The target was an HTH cro/C1-type domain-containing protein from Bacteroidota, of which the sequence used may represent a single domain. Its site combined helical surface with loops and presented both hydrophobic and charged side chains to the binder, an antibody Fv. All structures and binding outcomes described here were computed, and none was measured.

Target sequence: MKKEDLPQEPGALSRLTRELCYVKNEDGKYETALSKGWDIKKEALDSAWVEVNDRVEEARKAVANGEKSPVYYFMELNLMDLAVLSGYTGFFVFFIKRHLKPSVFSSLSDKKLEKYAKAFDITVDELKNFKG

Starting design: VH: QVQLTESGPGLVAPSQSLSITCTVSGFSLTSRLVHWVRQPPGKGLEWLVVILPDGIAFYNSALKSRLSISKDNSKSQVFLKMNSLQTDDTAMYYCARGITMQYWGQGTTLTVSS VL: DIELTQSPATLSVTPGDSVSLSCRASQSVYPYLHWYQQKSHESPRLLIKYASMSVSGIPSRFSGSGSGTDFTLSINSVETEDFGMYFCQQSFGNPFTFGGGTKLEIK

In silico complex, binder last:
Amino acid sequence: MKKEDLPQEPGALSRLTRELCYVKNEDGKYETALSKGWDIKKEALDSAWVEVNDRVEEARKAVANGEKSPVYYFMELNLMDLAVLSGYTGFFVFFIKRHLKPSVFSSLSDKKLEKYAKAFDITVDELKNFKG
Amino acid sequence: QVQLTESGPGLVAPSQSLSITCTVSGFSLTSRLVHWVRQPPGKGLEWLVVILPDGIAFYNSALKSRLSISKDNSKSQVFLKMNSLQTDDTAMYYCARGITMQYWGQGTTLTVSS
Amino acid sequence: DIELTQSPATLSVTPGDSVSLSCRASQSVYPYLHWYQQKSHESPRLLIKYASMSVSGIPSRFSGSGSGTDFTLSINSVETEDFGMYFCQQSFGNPFTFGGGTKLEIK
């Protein structure tokens, strides 16, 4: 996802910015729906939100089943991809991918956990104790 | 320790404008977002607006034409302005911090009365 | 606007009872549904976030559940300090909205 394609504050509040939806016009170019006065079908917006909610629920189950760490869930909950989370935490994407493994996550220092907790706007205890 | 404190005029005549201030401590307005929420006496809560660390704001669309939010990061202050006040704008006004509004101020009462 | 309908409007219980408070949304908001307590003359206090996630400093007798449009706040073995107003709130869409509240009172 390109930097200019994201609000400066992604995450939970990115849902508030969805009123500026990018849509493909009849010429094949992307434009915002509000800037062109186009009607956006409620059903298309609702389908996009159903997909997001499904991914969050799948992430919760993955944490509960011991397949993924809490980092994976809070990424999906806050609508962050690896590049965005890298920007918030300062960790390279390679390290974030390792932190998605429960065994690696359980050994993370409090300082590393604080960077994730700040990015997700939760406490370190909430992050550490999340079980799905 | 995180604290938010609201201050405002208390009593305002109809058709006038409201200006209230949220003064924060224990965190920087450059790193955390702040909401305004109001509660009419004996009634439920109504979300008004949020201002993000970069200054972008999102307003309750029903009130957007009358609301304006701004902040001064160096003074740790968030400002809410509301125009064309009516008696049904009488409420307790709160500021709150966080995506899930975990930290709240004590509120400041606004009464709109002639 | 997304409407949140809370029921019942009032619950009268004896300390030690277990209770469930209902919140129904006018459209799917899961998991972006949160629960607050508000006592007389106090600011709201966040109890549960994201439908079921525990909040630091909140007693474990508070728990949340639900999905889609139907959400429940459960209080296991109500204590005397638990009496007051309870609100649900959604952060799925603009504007954020609160339910009308459930008053929990001593029987």
């Amino acid at each position: 996802m390109k930097k200019e394609d994201l609000p400066q504050e992604p995450g939970a509040l990115s849902r508030l910015t969805r009123e500026l939806c990018y849509v493909k016009n009849e010429d094949g170019k992307y434009e915002t729906a509000l800037s062109k006065g186009w009607d956006i079908k409620k059903e298309a917006l609702d389908s996009a939100w159903v997909e997001v909610n499904d991914r969050v629920e799948e992430a919760r189950k993955a944490v509960a089943n011991g397949e993924k760490s809490p980092v994976y869930y809070f990424m999906e909950l806050n609508l962050m991809d690896l590049a965005v989370l890298s920007g918030y935490t300062g960790f390279f994407v390679f390290f974030i991918k390792r932190h998605l493994k429960p065994s690696v996550f359980s050994s993370l220092s409090d300082k590393k956990l604080e960077k994730y907790a700040k990015a997700f706007d939760i406490t370190v205890d909430e992050l550490k104790n999340f079980k799905g | 320790q995180v604290q938010l404190t609201e201050s405002g005029p208390g009593l305002v005549a109809p058709s006038q404008s409201l200006s209230i201030t949220c003064t924060v401590s224990g965190f920087s307005l450059t790193s955390r977002l702040v909401h305004w929420v109001r509660q009419p006496p004996g009634k439920g809560l109504e979300w008004l607006v949020v201002i993000l660390p970069d200054g972008i704001a999102f307003y309750n669309s029903a009130l957007k034409s009358r609301l304006s939010i701004s902040k001064d990061n160096s003074k740790s202050q968030v400002f809410l302005k509301m125009n064309s006040l009516q008696t049904d704008d009488t409420a307790m006004y709160y500021c709150a911090r966080g995506i899930t509004m975990q930290y709240w101020g004590q509120g400041t009462t606004l009464t709109v009365s002639s | 606007d997304i409407e949140l309908t809370q029921s019942p409007a009032t619950l009268s219980v004896t300390p030690g009872d277990s209770v469930s408070l209902s919140c129904r949304a006018s459209q799917s908001v899961y998991p972006y549904l949160h629960w607050y307590q508000q006592k007389s003359h106090e600011s709201p206090r966040l109890l549960i976030k994201y439908a079921s996630m525990s909040v630091s400093g909140i007693p474990s007798r508070f728990s949340g559940s639900g999905s889609g449009t139907d959400f429940t706040l459960s209080i296991n073995s109500v204590e005397t300090e638990d009496f007051g107003m309870y609100f649900c709130q959604q952060s799925f869409g603009n504007p954020f909205t609160f339910g009308g509240g459930t008053k929990l009172e001593i029987k």

Numbering is sequential along each chain. Binder residues are marked VH or VL, and unmarked residues belong to the target. At the start, VH met E9, L13 and L16 near the N-terminus, along with K118 and D121, while VL reached W49, N53, L77 and E126, among others.

For VH I99K + VL S54L + VL F92L, the predicted effect on binding was favorable. In CDR-H3, lysine gave up isoleucine's contact with A12 but added a hydrogen bond to N78, keeping the packing and backbone hydrogen bond with D121. VL L92 still rested against W49, and VL L54 remained peripheral. The pose shifted, losing contacts around L13, R15 and L16. A long, positive side chain plausibly suited this polar, acidic spot, although its contribution was not isolated. All three substitutions were carried forward.

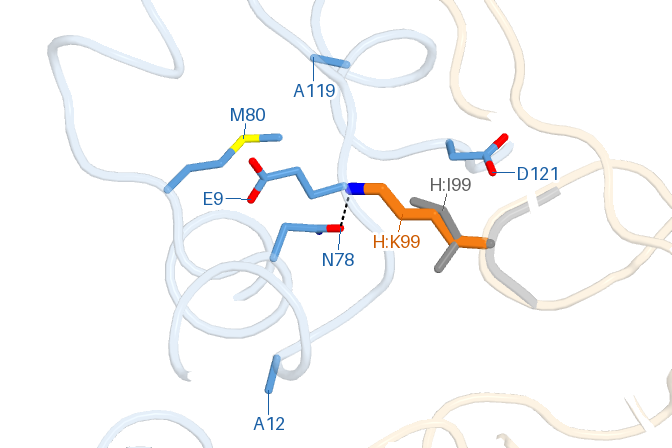
VH I99K near target N78 and D121, with the old side chain in gray, the new one in orange and target residues in blue. Each close-up shows one of several predicted models, with close polar atoms joined by dashes; the text counts only contacts that most of the models share.

VH S31D + VL N94Y probably left the binder holding the target more tightly, according to the prediction. Where serine in CDR-H1 had only grazed K118, aspartate lay against it and formed a salt bridge, a likely source of the gain. VL Y94 lost asparagine's contact with L13, while the shifted pose brought VL Y32 against W49. This became the best design so far.

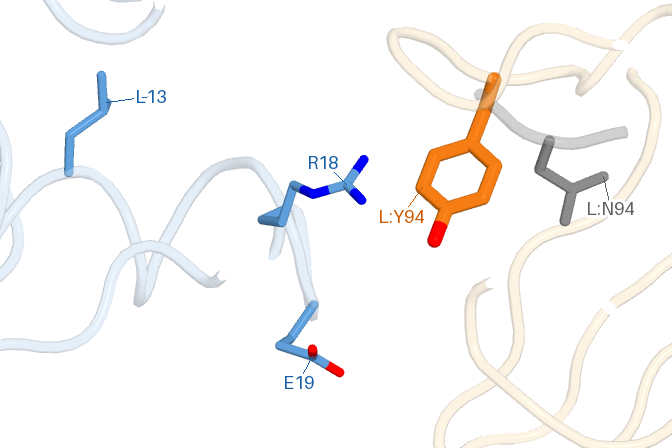
VL N94Y with target L13, R18 and E19.

The VL Y30N + VL Y32I variant was expected to be far less able to bind and was discarded. In CDR-L1, VL Y30 had hydrogen-bonded to N53 and E57, and VL Y32 had lain against W49 and L77 while bonding to the L77 backbone. Both replacements made only glancing contact, suggesting that smaller side chains could not cover this surface.

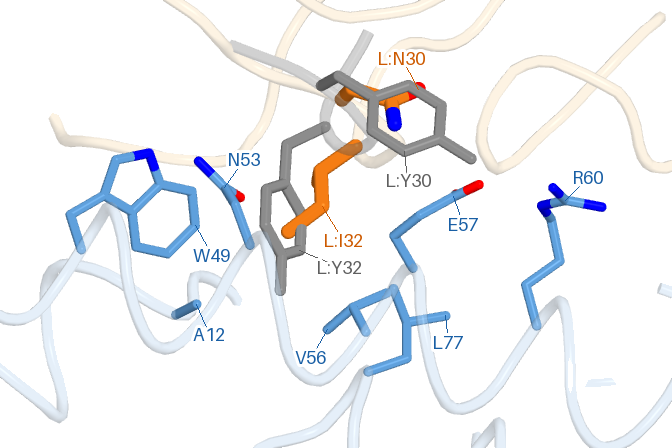
VL Y30N + VL Y32I with target W49, N53, E57 and L77.

With VL L92F + VL Y94P, the computed verdict was strongly unfavorable, and neither was kept. Phenylalanine met W49 as leucine had, and proline merely brushed S35 where tyrosine had lacked a stable partner. These contacts did not explain the loss, though the pose moved and proline may have constrained CDR-L3.

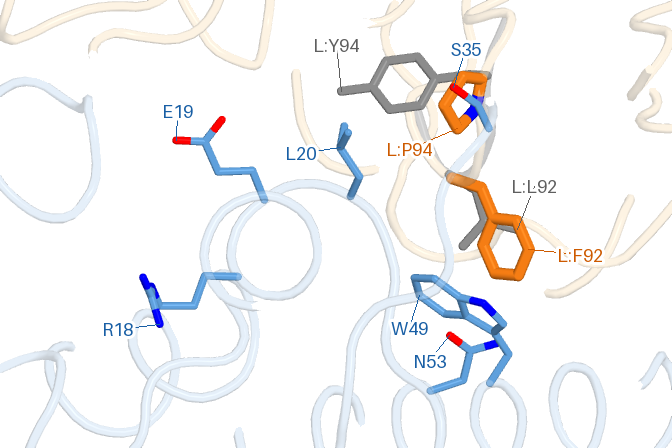
VL L92F + VL Y94P with target S35, W49 and N53.

VL K49R + VL S56R was predicted to loosen binding and was set aside. At framework position VL 49, arginine preserved the salt bridge with E126 and added contacts with D121 and I122. In CDR-L2, VL R56 gained a salt bridge with D125 but lost serine's side-chain hydrogen bonds to T123 and E126. The longer side chains may have fitted less well despite their complementary charge, as the pose also shifted.

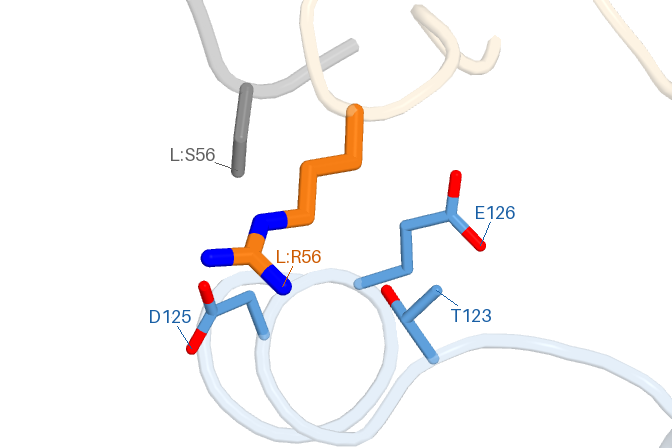
VL S56R with target T123, D125 and E126.

The VH G98E + VL S56G variant was modelled as much less able to bind and was dropped. Glutamate placed a negative charge against D121, which glycine had scarcely reached, and VH R32 lost its hydrogen bond to the K118 backbone. VL G56 retained only the backbone bond to E126. Charge repulsion and loss of the serine hydroxyl could both have contributed.

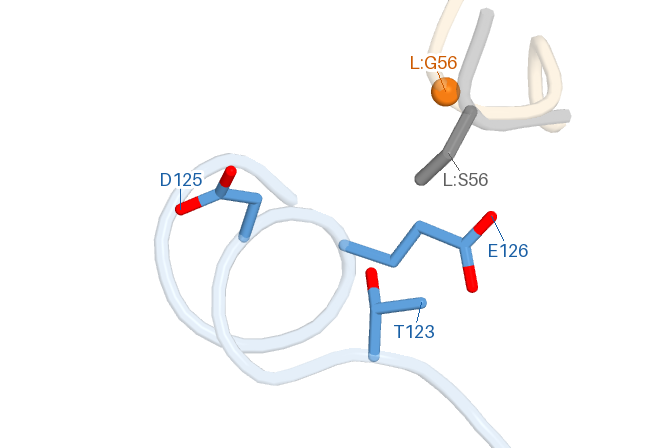
VL S56G with target T123, D125 and E126.

For VH F58W + VL K49P + VL S56N, the prediction was unfavorable, leaving the best design so far unchanged. Tryptophan in CDR-H2 gained a hydrogen bond to E9, but proline removed the salt bridge with E126. Asparagine traded serine's bonds to T123 and E126 for one to D125. The weakened hold around E126 may have outweighed the new contacts.

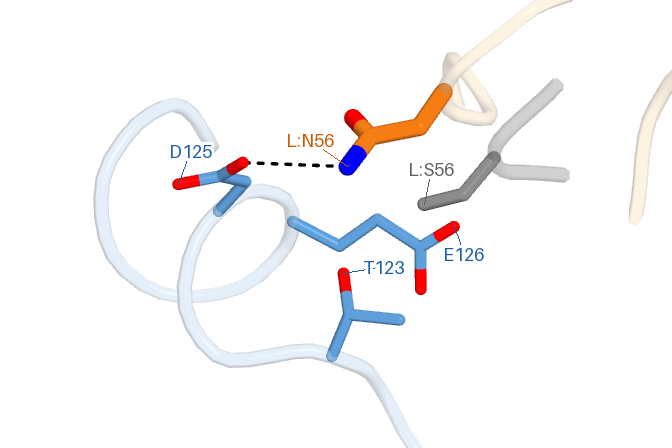
VL S56N with target T123, D125 and E126.

VH R32L + VH L52P + VH R97S was expected to leave binding far weaker and was rejected. VH R32 had lain along K118, bonded to its backbone and paired with D121, whereas leucine engaged neither. The other two positions had made little or no contact, so they may have mattered through loop shape. Disengagement from K118 and D121 was a plausible cause, accompanied by a shift in pose.

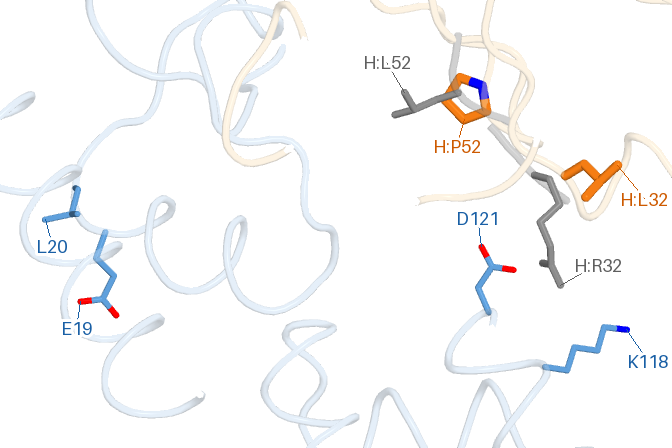
VH R32L + VH L52P with target E19, L20, K118 and D121.

The VH D31P + VL Y30L variant was predicted to be less able to bind and was not retained. Proline abolished the salt bridge and packing with K118, and the neighboring VH R32 lost its backbone partner there. Leucine only skimmed W49 and N53, without tyrosine's hydrogen bonds. New contacts with P7 and E9 apparently did not compensate.

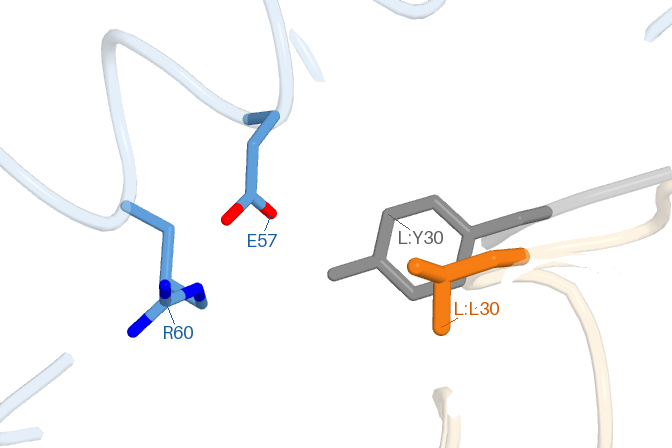
VL Y30L with target E57 and R60.

For VL Y94P alone, the computed verdict was strongly unfavorable, so tyrosine stayed. Proline gained contact with Y22 where tyrosine had held no steady partner, yet the pose shifted. This substitution was thus sufficient for a large predicted loss without VL L92F, perhaps because its ring restricted the CDR-L3 backbone.

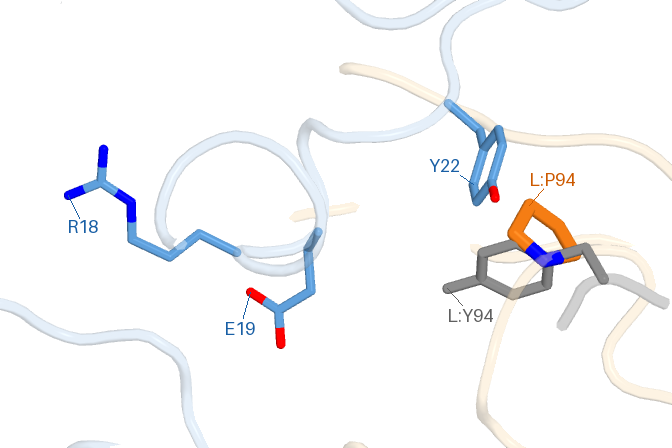
VL Y94P with target R18, E19 and Y22.

VH G98D + VL S28L + VL L54I probably weakened binding, by prediction, and was not carried forward. The two VL positions stayed at the fringe of the interface. Aspartate, like glutamate before it, brought negative charge against D121, and the bond from VH R32 to K118 again disappeared. The repetition suggested that an acid was poorly suited to VH 98.

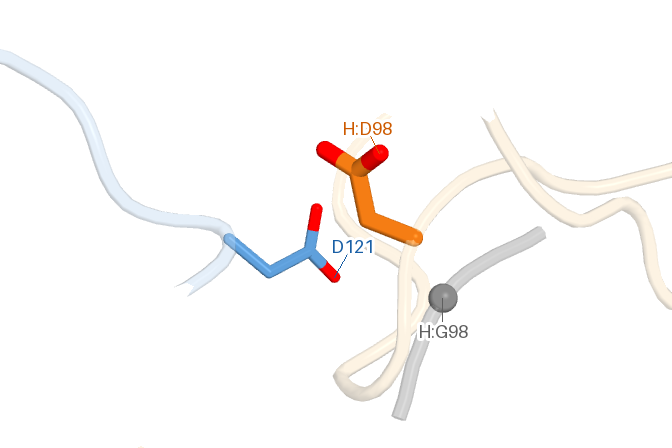
VH G98D with target D121.

The VL Y30F + VL S91R variant was expected to bind less well and was discarded. Phenylalanine kept the backbone hydrogen bond to N53 but, lacking a hydroxyl, lost the bond to E57. Neither residue at VL 91 contacted the target steadily, although arginine's bulk may have disturbed the loop. The pose moved, and the two effects could not be separated.

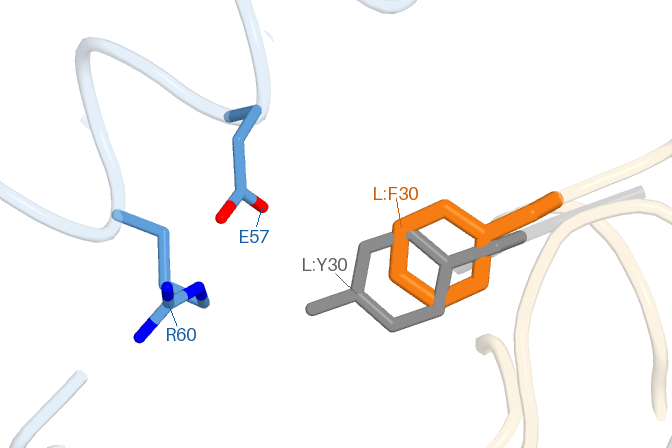
VL Y30F with target E57 and R60.

For VH I56T + VH F58I, the predicted verdict was neutral, and the pair was not adopted. VH 56 had no stable target contact before or after, while VH I58 newly rested against E9. This part of CDR-H2 appeared to contribute little.

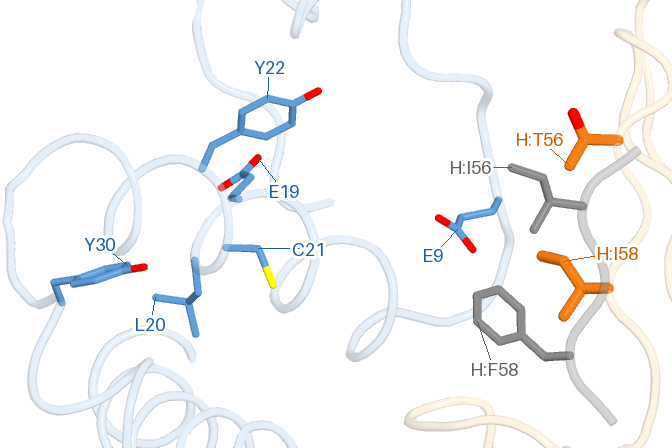
VH I56T + VH F58I with target E9, E19, L20 and Y22.

VH R32Y + VH L33R was predicted to leave the binder holding the target more tightly. Tyrosine gave up arginine's salt bridge and hydrogen bond but lay against both K118 and D121, which leucine had failed to do. VH R33 formed a salt bridge with E9 from a previously unengaged position. In the shifted pose, VL P31 reached L77 and VL Y32 left W49. Aromatic coverage combined with a relocated positive charge may explain the gain, and the pair entered the best design so far.

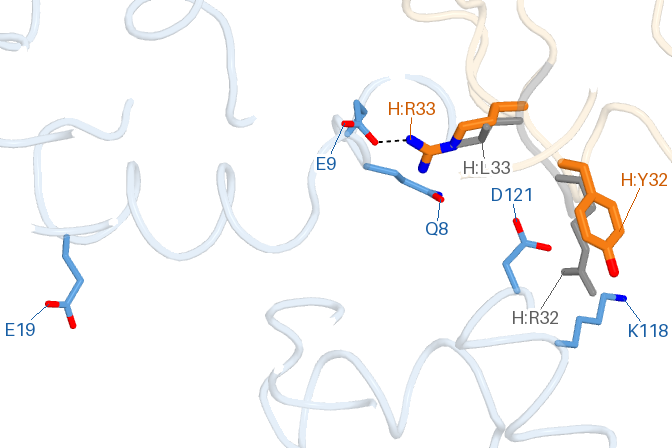
VH R32Y + VH L33R with target E9, K118 and D121.

The VL F96K variant was modelled as about equally able to bind and was not kept. Although the pose moved and VL P31 left L77, neither side chain at this CDR-L3 position held the target, consistent with the neutral result.

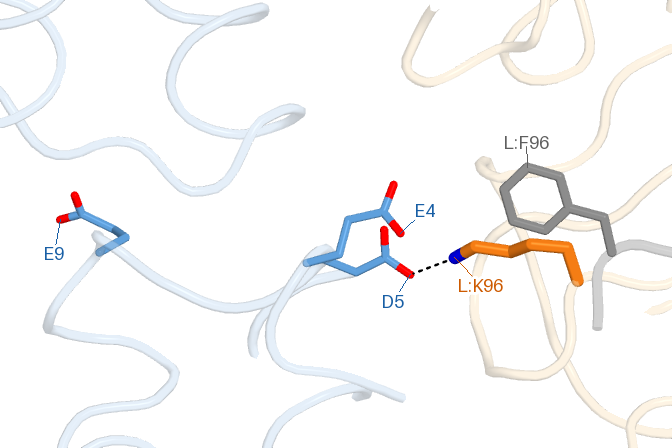
VL F96K with target E4, D5 and E9.

For VL P31V, the computed verdict was favorable, and it was retained. Proline had sat against V56 and L77, whereas valine only grazed L77. However, the pose shifted so that both VL Y30 and VL Y32 lay against W49, while VL Y30 lost its hydrogen bonds to N53 and E57. Removing proline may have freed CDR-L1 to settle its rings against the tryptophan.

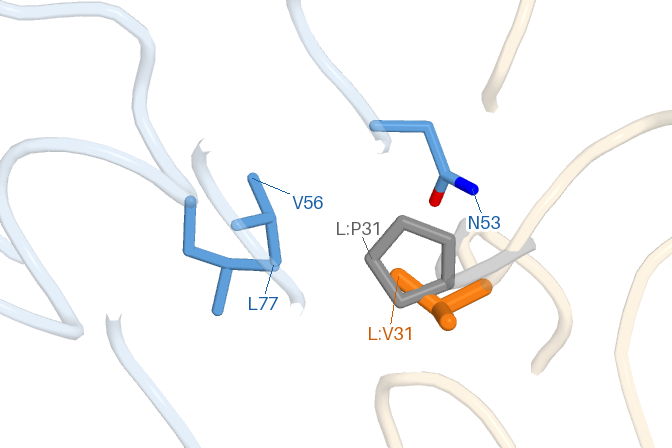
VL P31V with target N53, V56 and L77.

This variant was the best overall, with a confidently modelled interface and predicted binding far better than at the start. It carried VH S31D + R32Y + L33R + I99K and VL P31V + S54L + F92L + N94Y.

Final design: VH: QVQLTESGPGLVAPSQSLSITCTVSGFSLTDYRVHWVRQPPGKGLEWLVVILPDGIAFYNSALKSRLSISKDNSKSQVFLKMNSLQTDDTAMYYCARGKTMQYWGQGTTLTVSS VL: DIELTQSPATLSVTPGDSVSLSCRASQSVYVYLHWYQQKSHESPRLLIKYASMLVSGIPSRFSGSGSGTDFTLSINSVETEDFGMYFCQQSLGYPFTFGGGTKLEIK

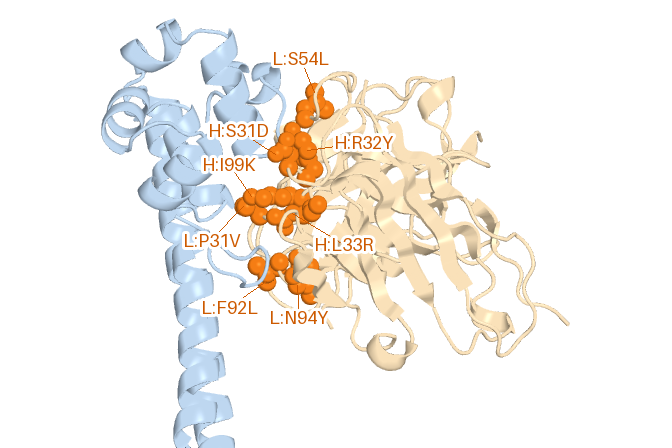
The whole final complex, with the target in pale blue, the binder in pale orange and side chains differing from the start as orange spheres.

The predictions favored a binder that covered the target's hydrophobic residues and complemented its charges. Tyrosines at VL 30, 32 and 50 and leucine at VL 92 covered W49 and L77, with VL M53 against F74 and F130. Around K118, D121 and N78, the favored set was an acid at VH 31, an aromatic ring at VH 32 and lysine at VH 99. E126 was best served by lysine at VL 49 and a small serine at VL 56. The salt bridge from VH R33 to E9 and the side-chain hydrogen bonds of VL S56 were not evident in the final model, so those interactions were less certain.

The predictions argued most clearly against proline at VL 94 and for valine over proline at VL 31, the two preferences established by single substitutions. Combined variants also discouraged acids at VH 98 beside D121, smaller replacements for the CDR-L1 tyrosines, and loss of contact with K118 or E126.